# Designing a nanobody against a gamma-glutamylcyclotransferase family protein

The target is a gamma-glutamylcyclotransferase family protein from Tianweitania sediminis, or possibly one domain of it.

Target sequence: MKTVFVYGTLKAGFPFHPLALSEAQFLGTVQTAQAYPLMIAADFFGPMMLDRPGEGLVVHGELYAVKHDQLPVLDRLEDLGASGSFRTTLQVEPEGGGLRQEAIGYMKDESWLKPLHSGYLSDYQDRRFIPPWNR

Starting nanobody: QVQLQESGGGLEQPGGSLRLSCATSGVTSNNLIFGWYRQAPGKQRELVATFLGGIKTYYADFVEGRFTISRDNAKNTVYLQMNGLRPEDTAVYYCHAFRGLFSRGDDYDYWGQGTQVTVSS

Backbone model:
Amino acid sequence: MKTVFVYGTLKAGFPFHPLALSEAQFLGTVQTAQAYPLMIAADFFGPMMLDRPGEGLVVHGELYAVKHDQLPVLDRLEDLGASGSFRTTLQVEPEGGGLRQEAIGYMKDESWLKPLHSGYLSDYQDRRFIPPWNR
Amino acid sequence: QVQLQESGGGLEQPGGSLRLSCATSGVTSNNLIFGWYRQAPGKQRELVATFLGGIKTYYADFVEGRFTISRDNAKNTVYLQMNGLRPEDTAVYYCHAFRGLFSRGDDYDYWGQGTQVTVSS
């Protein structure tokens, strides 16, 4: 089992959650222990989180336990392997505080930030994301 | 460059069956996500079924267990077995391949030409 932090299109209530996480165990709502840049970018209005801790805002999201053989599905959906698209680890904590834990997060570098459609966000609630089959 | 070619559409009676095929050629990559989509006149294109990373299948709710997506890697072909056809299944069916949710269409976003499925009422 791997612990994964989701902050964007894979969150509950977003269209791709069942596709990605229907078999994952929900562990709770969490926030990043440090600030991170989270913005809406690209012509498809995607949520992009950058690995620049200390910049931006504390980001709210969800924590899931994912089986080892399911992780490649998430990697594929989050475009792991595309230039400037990667996964890393970050510290998260329960909303309202509590013990920190390490989780996998999917991130982009700044080359993905064109055009920008938002400033820094703490909670992704934008619904403009355009899936590949409608672009 | 990947090329996708659909076949197997046609006219059917309610309750009938069709098997759609999507032949793939060009880039022989196992990293693509293949799916079937449909578009009826005047409607937006909608997901029917998809094959995530070769591991997990997903079906839209309207499928209601009637359709099955499958893949024959030896033939580089993805199938959609359609049973229990209804008039509301009438649409052009498209095979689509993409790398991931953030893929840009110019490098990793491939469509077939479509195959018409018509179910009489």

The target's site combines helix residues (Leu19, Val73, Arg76, Leu77, Trp112), loop residues (Phe16, Phe44, Asp79, Pro132, Trp133, Arg135) and strand residues such as Lys108. Numbering runs sequentially along each chain, without an antibody scheme.

All structures and binding outcomes here are computed predictions, not measurements. Each candidate makes substitutions in the running best binder, and these carry forward only if it takes over that role.

## Candidate 1

In the model, do Y58F and G100I tighten or loosen the complex?

Result: They loosen it greatly, leaving no reliable binding pose. In the starting binder, CDR2's Tyr58 rests against target Leu19, and CDR3's Gly100 grazes target Arg76, Leu77 and Asp79. Isoleucine may crowd that space, though losing the tyrosine hydroxyl could also matter.

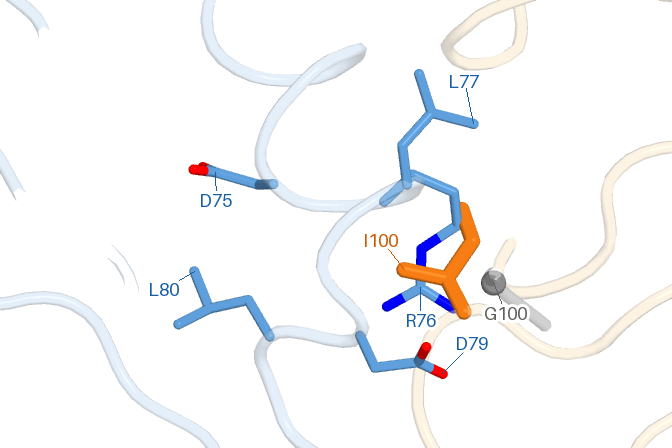
G100I is overlaid on the earlier pose, with the old residue gray, the new orange, and target residues including Arg76, Leu77 and Asp79 blue. Throughout, dashed lines are the polar contacts of just the one model drawn; the text follows the consensus of the predictions, so the two can differ.

## Candidate 2

Do L101I and D109N leave predicted affinity intact?

Result: Yes, roughly, so the running best stands. In CDR3, Ile101 keeps leucine's contacts with target Phe16 and Leu77 but loses a backbone hydrogen bond to Asp79. Binder Asn109 gains one to target Pro132, perhaps compensating.

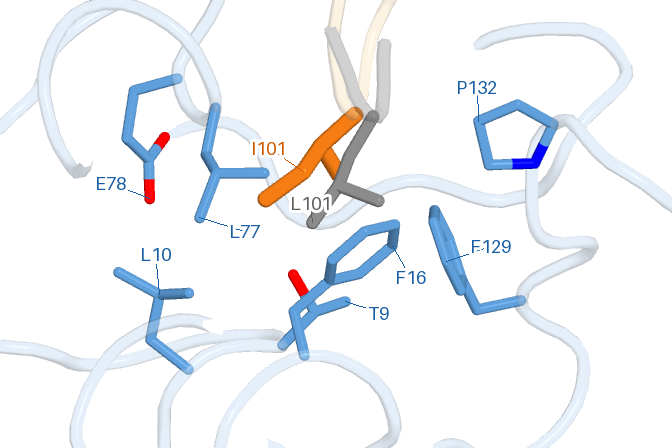
L101I is shown with target Phe16, Leu77 and Phe129.

## Candidate 3

Consider F102L. Does it raise, lower or preserve predicted binding?

Result: It lowers it. CDR3's Phe102 nestles among target Phe44, Pro47, Lys108, Trp112 and Phe129. The ring may help anchor this particular design, but the leucine version has no dependable pose to compare.

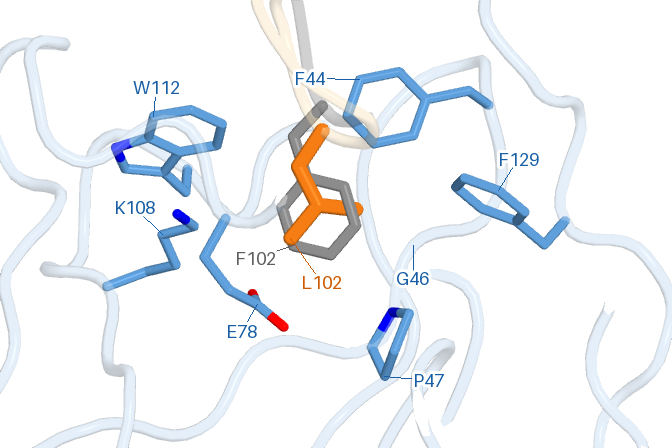
F102L is shown among target Phe44, Lys108 and Trp112.

## Candidate 4

How do L52I and D109N rate for predicted binding?

Result: Beneficial, most likely, and both enter the running best. In CDR2, Ile52 keeps target Leu19 and trades Val73 for Arg76 and Leu77. Binder Asn109 hydrogen-bonds to target Pro132's backbone, its amide offering a donor that aspartate lacks. Either substitution could be responsible.

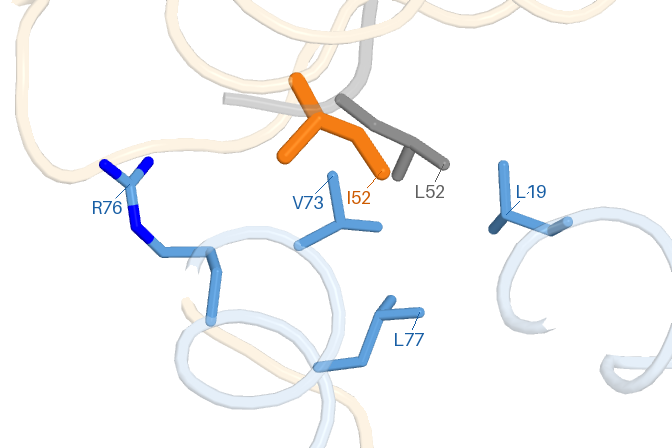
L52I appears beside target Leu19, Val73, Arg76 and Leu77.

## Candidate 5

Do F98Y and R99V tighten or loosen the modelled complex?

Result: They loosen it severely, and no trustworthy pose emerges. CDR3's Phe98 lies against target Pro132 and Trp133, while binder Arg99 brushes target Asp79. Removing a positive charge near that acid may hurt, but the effects are not separated.

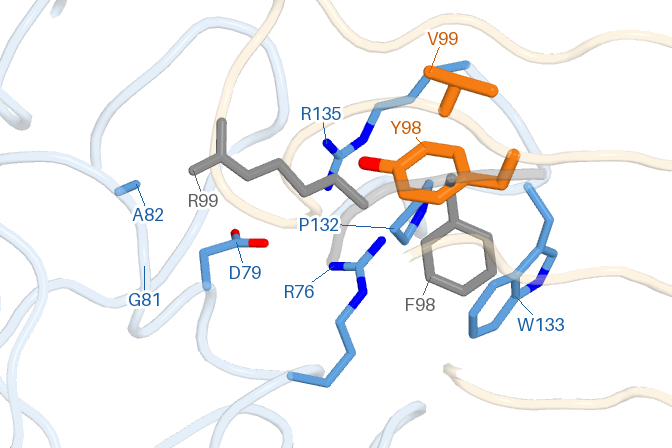
F98Y and R99V appear with target Asp79, Pro132 and Trp133.

## Candidate 6

Does predicted affinity stay intact with F98E and N109D?

Result: No, it drops steeply, and the pose is uncertain. Binder Phe98 and Asn109 both touch target Pro132. Two carboxylates probably suit this largely nonpolar patch poorly, replacing an aromatic ring and a hydrogen-bond donor.

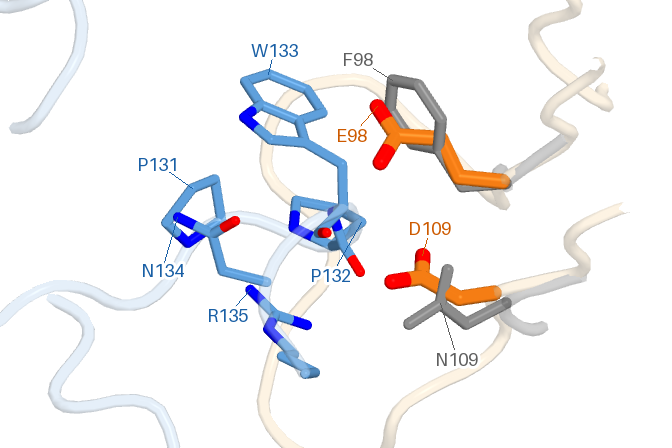
F98E and N109D are overlaid on the earlier pose near target Pro132 and Trp133.

## Candidate 7

Take G100T with R104E. Is predicted binding raised, lowered or preserved?

Result: It is lowered sharply. Binder Thr100 hydrogen-bonds to target Arg76's backbone, but neighbouring Leu101 loses target Phe16 and its backbone bond with Leu77, suggesting a displaced loop. Binder Glu104 also gives up arginine's contacts with target Ser111 and Trp112.

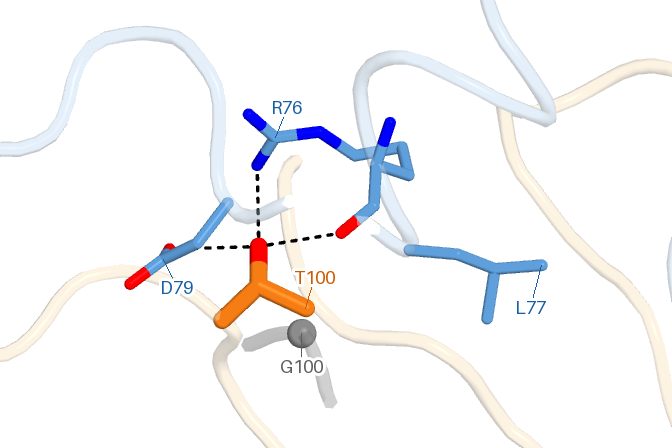
G100T is shown beside target Arg76, Leu77 and Asp79.

## Candidate 8

How should I55L and F102M be rated for modelled binding?

Result: Harmful, most likely. CDR2's Leu55 still touches target Pro72 and Val73, and binder Met102 keeps most of phenylalanine's partners. Binder Leu101 loses a backbone hydrogen bond to target Asp79, but the contacts offer no clear explanation.

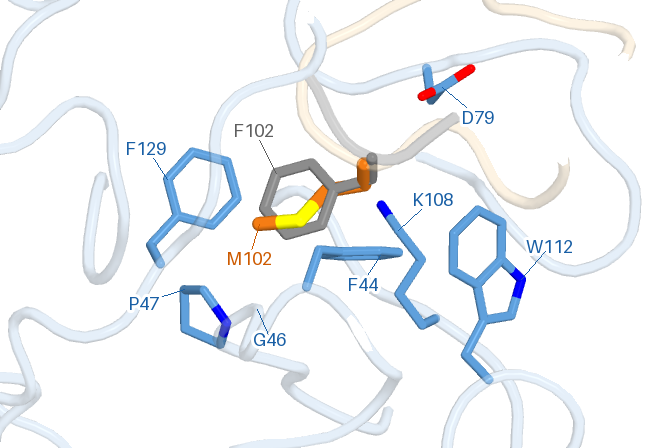
F102M appears among target Phe44, Pro47 and Trp112.

## Candidate 9

In the model, do N30T and L101I tighten or loosen the complex?

Result: Neither appreciably, and the running best stays. CDR1's residue 30 bonds to target Arg76 through its backbone with either side chain. Binder Ile101 keeps target Phe16 and Leu77, trades Trp133 for Phe129 and loses the Asp79 bond.

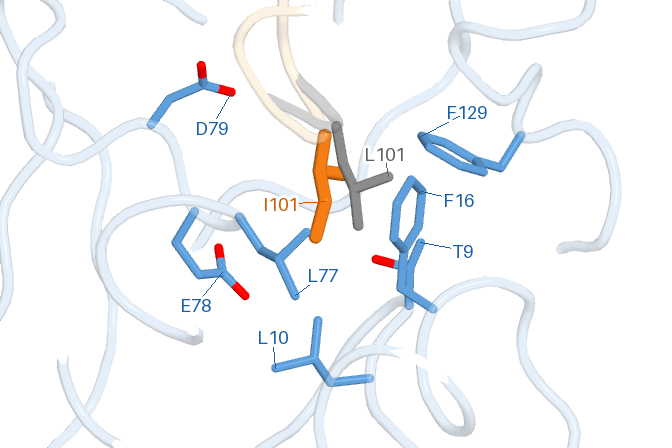
L101I is drawn with target Phe16, Leu77 and Asp79.

## Candidate 10

Does K56H leave predicted affinity intact?

Result: No, it drops. CDR2's His56 hydrogen-bonds to target Leu19's backbone instead of Ser22, and binder Ile55 loses target Pro72. Lysine's reach and charge may better suit a spot near target Glu23.

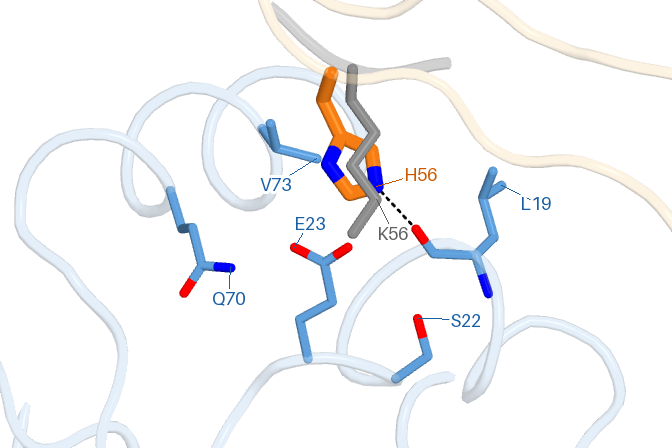
K56H appears near target Leu19, Ser22 and Glu23.

## Candidate 11

Consider L101I with F102L. Do they raise, lower or preserve predicted binding?

Result: They lower it. Binder Leu102 keeps target Phe44 and Lys108 but lacks phenylalanine's contacts with Pro47, Met48 and Trp112. Both substituted residues lose backbone hydrogen bonds to target Asp79, plausibly unsettling CDR3.

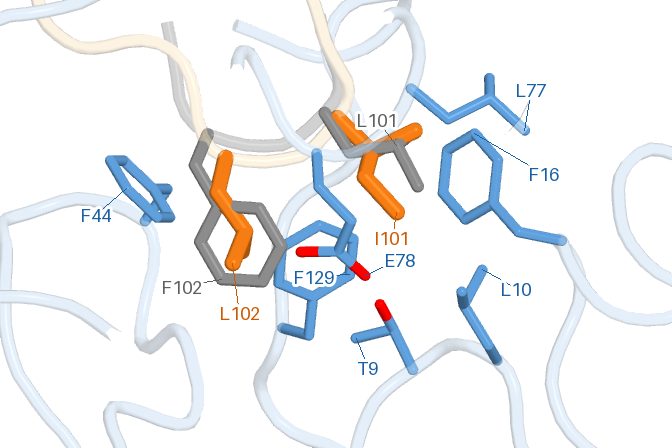
L101I and F102L are shown with target Phe16, Phe44 and Phe129.

## Candidate 12

How do I33E and G100V rate for predicted binding?

Result: Very harmful, most likely, with no credible pose. CDR1's Ile33 leans on target Arg76. Glutamate could pair with that arginine but sacrifices nonpolar surface, while valine may crowd the space around binder Gly100.

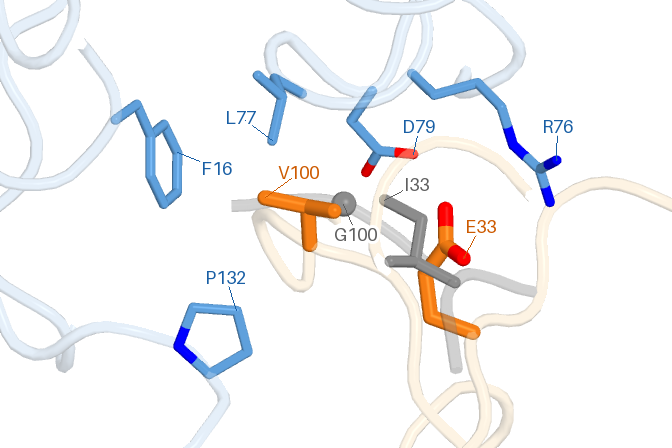
I33E and G100V appear with target Arg76, Leu77 and Asp79.

## Candidate 13

Do G53K and F98V tighten or loosen the modelled complex?

Result: They loosen it greatly, and the binder cannot be placed reliably. Valine probably cannot cover target Pro132 and Trp133 as a ring does. CDR2's Gly53 has no consistent target contact, but lysine could reshape its loop.

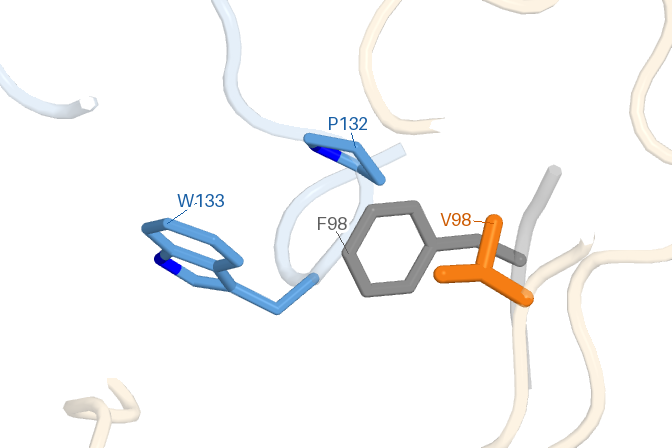
F98V is shown beside target Pro132 and Trp133.

## Candidate 14

Do L32Y and F98Y leave predicted affinity as it is?

Result: No, it increases, and both join the running best. Binder Tyr98 retains target Pro132 and Trp133, while CDR1's Tyr32 only grazes target Arg76. The benefit may be indirect: binder Ile33 now reaches target Leu77, and binder Arg99's backbone bonds to target Arg76. Tolerance of Tyr98 here casts suspicion on R99V in candidate 5.

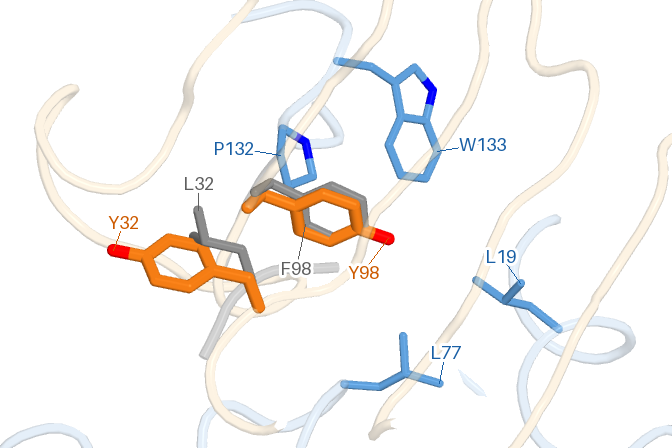
L32Y and F98Y appear with target Leu77, Pro132 and Trp133.

## Candidate 15

Take N30H with G100R. Is predicted binding raised, lowered or preserved?

Result: It is lowered drastically, without a convincing pose. Binder Asn30 only skims target Arg76, whereas binder Gly100's backbone bonds to target Asp79. Arginine's bulk is the likelier cause, consistent with the earlier Gly100 replacements.

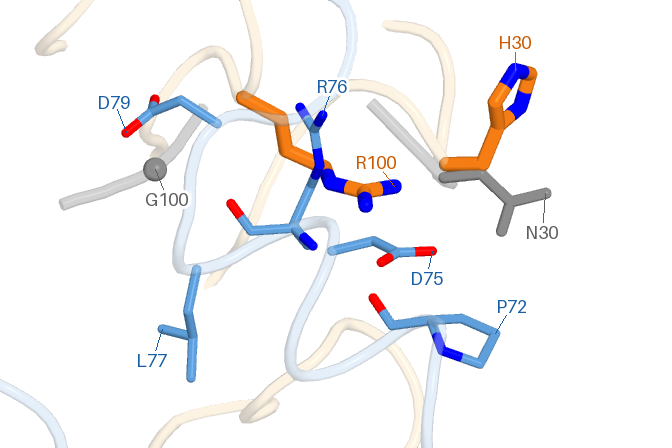
N30H and G100R are overlaid on the earlier pose near target Arg76 and Asp79.

## Candidate 16

How does F102L rate for modelled binding in the present running best?

Result: Beneficial, most likely, and it is kept. Binder Leu102 touches less of the pocket but holds target Phe44, Lys108, Trp112 and the backbone bond to Asp79. Binder Arg99 gains a salt bridge with that aspartate. Given candidate 3's opposite outcome, the intervening substitutions may have changed how CDR3 sits.

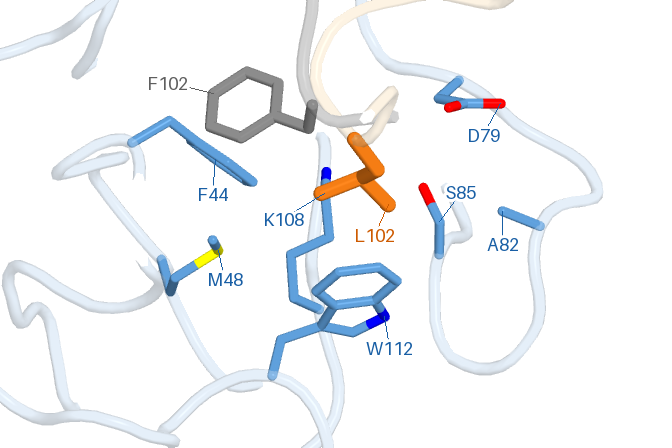
F102L is drawn among target Phe44, Asp79, Lys108 and Trp112.

## Candidate 17

In the model, do K56H and L101I tighten or loosen the complex?

Result: They loosen it greatly. Binder His56 loses lysine's salt bridge with target Glu23, a plausible cost. Binder Ile101 gains target Leu10 and Leu77 but loses Glu78, and neighbouring Leu102 no longer nestles against target Asp79.

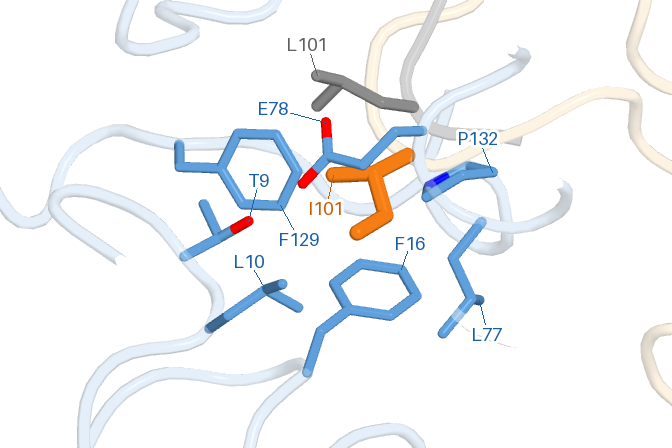
L101I appears with target Leu10, Phe16 and Leu77.

## Candidate 18

Does predicted affinity stay intact with Y58H and L101I?

Result: No, it drops. Binder His58 still meets target Pro18 and Leu19, though its smaller, more polar ring may suit them less. Binder Ile101 adds contacts, but neighbouring Leu102 loses its packing against target Asp79 and Trp112. Either substitution may contribute.

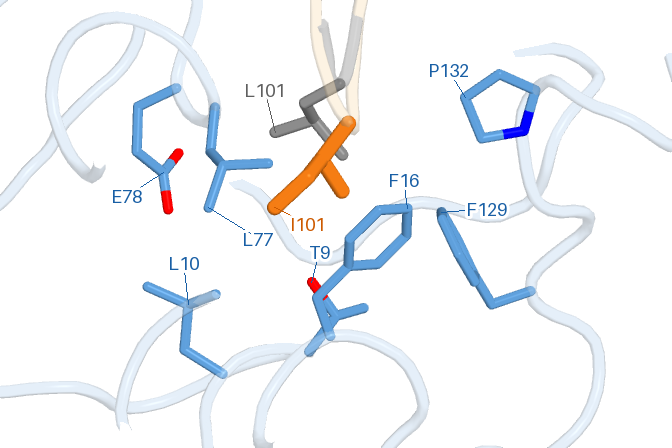
L101I is shown with target Thr9, Leu10, Phe16 and Leu77.

## The overall best

Candidate 16 is the overall best, carrying L32Y, L52I, F98Y, F102L and D109N. Its interface is confidently modelled, and its predicted binding is far better than the starting design's.

Final sequence: QVQLQESGGGLEQPGGSLRLSCATSGVTSNNYIFGWYRQAPGKQRELVATFIGGIKTYYADFVEGRFTISRDNAKNTVYLQMNGLRPEDTAVYYCHAYRGLLSRGDDYNYWGQGTQVTVSS

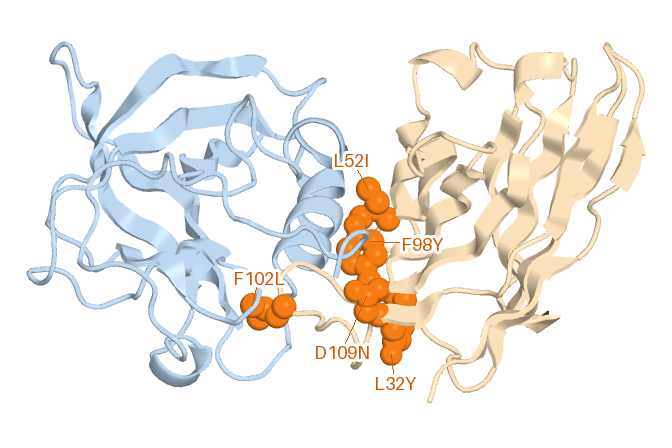
The whole final complex shows the target in pale blue and the binder in pale orange, with substituted side chains as orange spheres.

## What does this target want from a binder?

The predictions favor a CDR3 whose backbone, from residues 99 to 103, hydrogen-bonds to target Arg76, Leu77, Asp79 and Arg135. In that loop they favor Arg99 opposite the aspartate, glycine at 100, and Leu101 against target Phe16. Binder position 102 needs a hydrophobic side chain near target Phe44 and Trp112, with phenylalanine or leucine preferred depending on the rest of the design.

Target Pro132 and Trp133 suit an aromatic ring at binder position 98, supported by Asn109 and framework Tyr37 and Trp111. The helical surface around target Leu19, Val73 and Arg76 suits the binder's Ile33, Ile52, Ile55 and Tyr58, with Lys56 reaching target Glu23.

The predictions argue against histidine at binder position 56 and, on evidence from paired substitutions only, against enlarging Gly100, replacing Arg99 or removing the ring at 98. Isoleucine at 101 accompanies no predicted improvement, even where it adds contacts.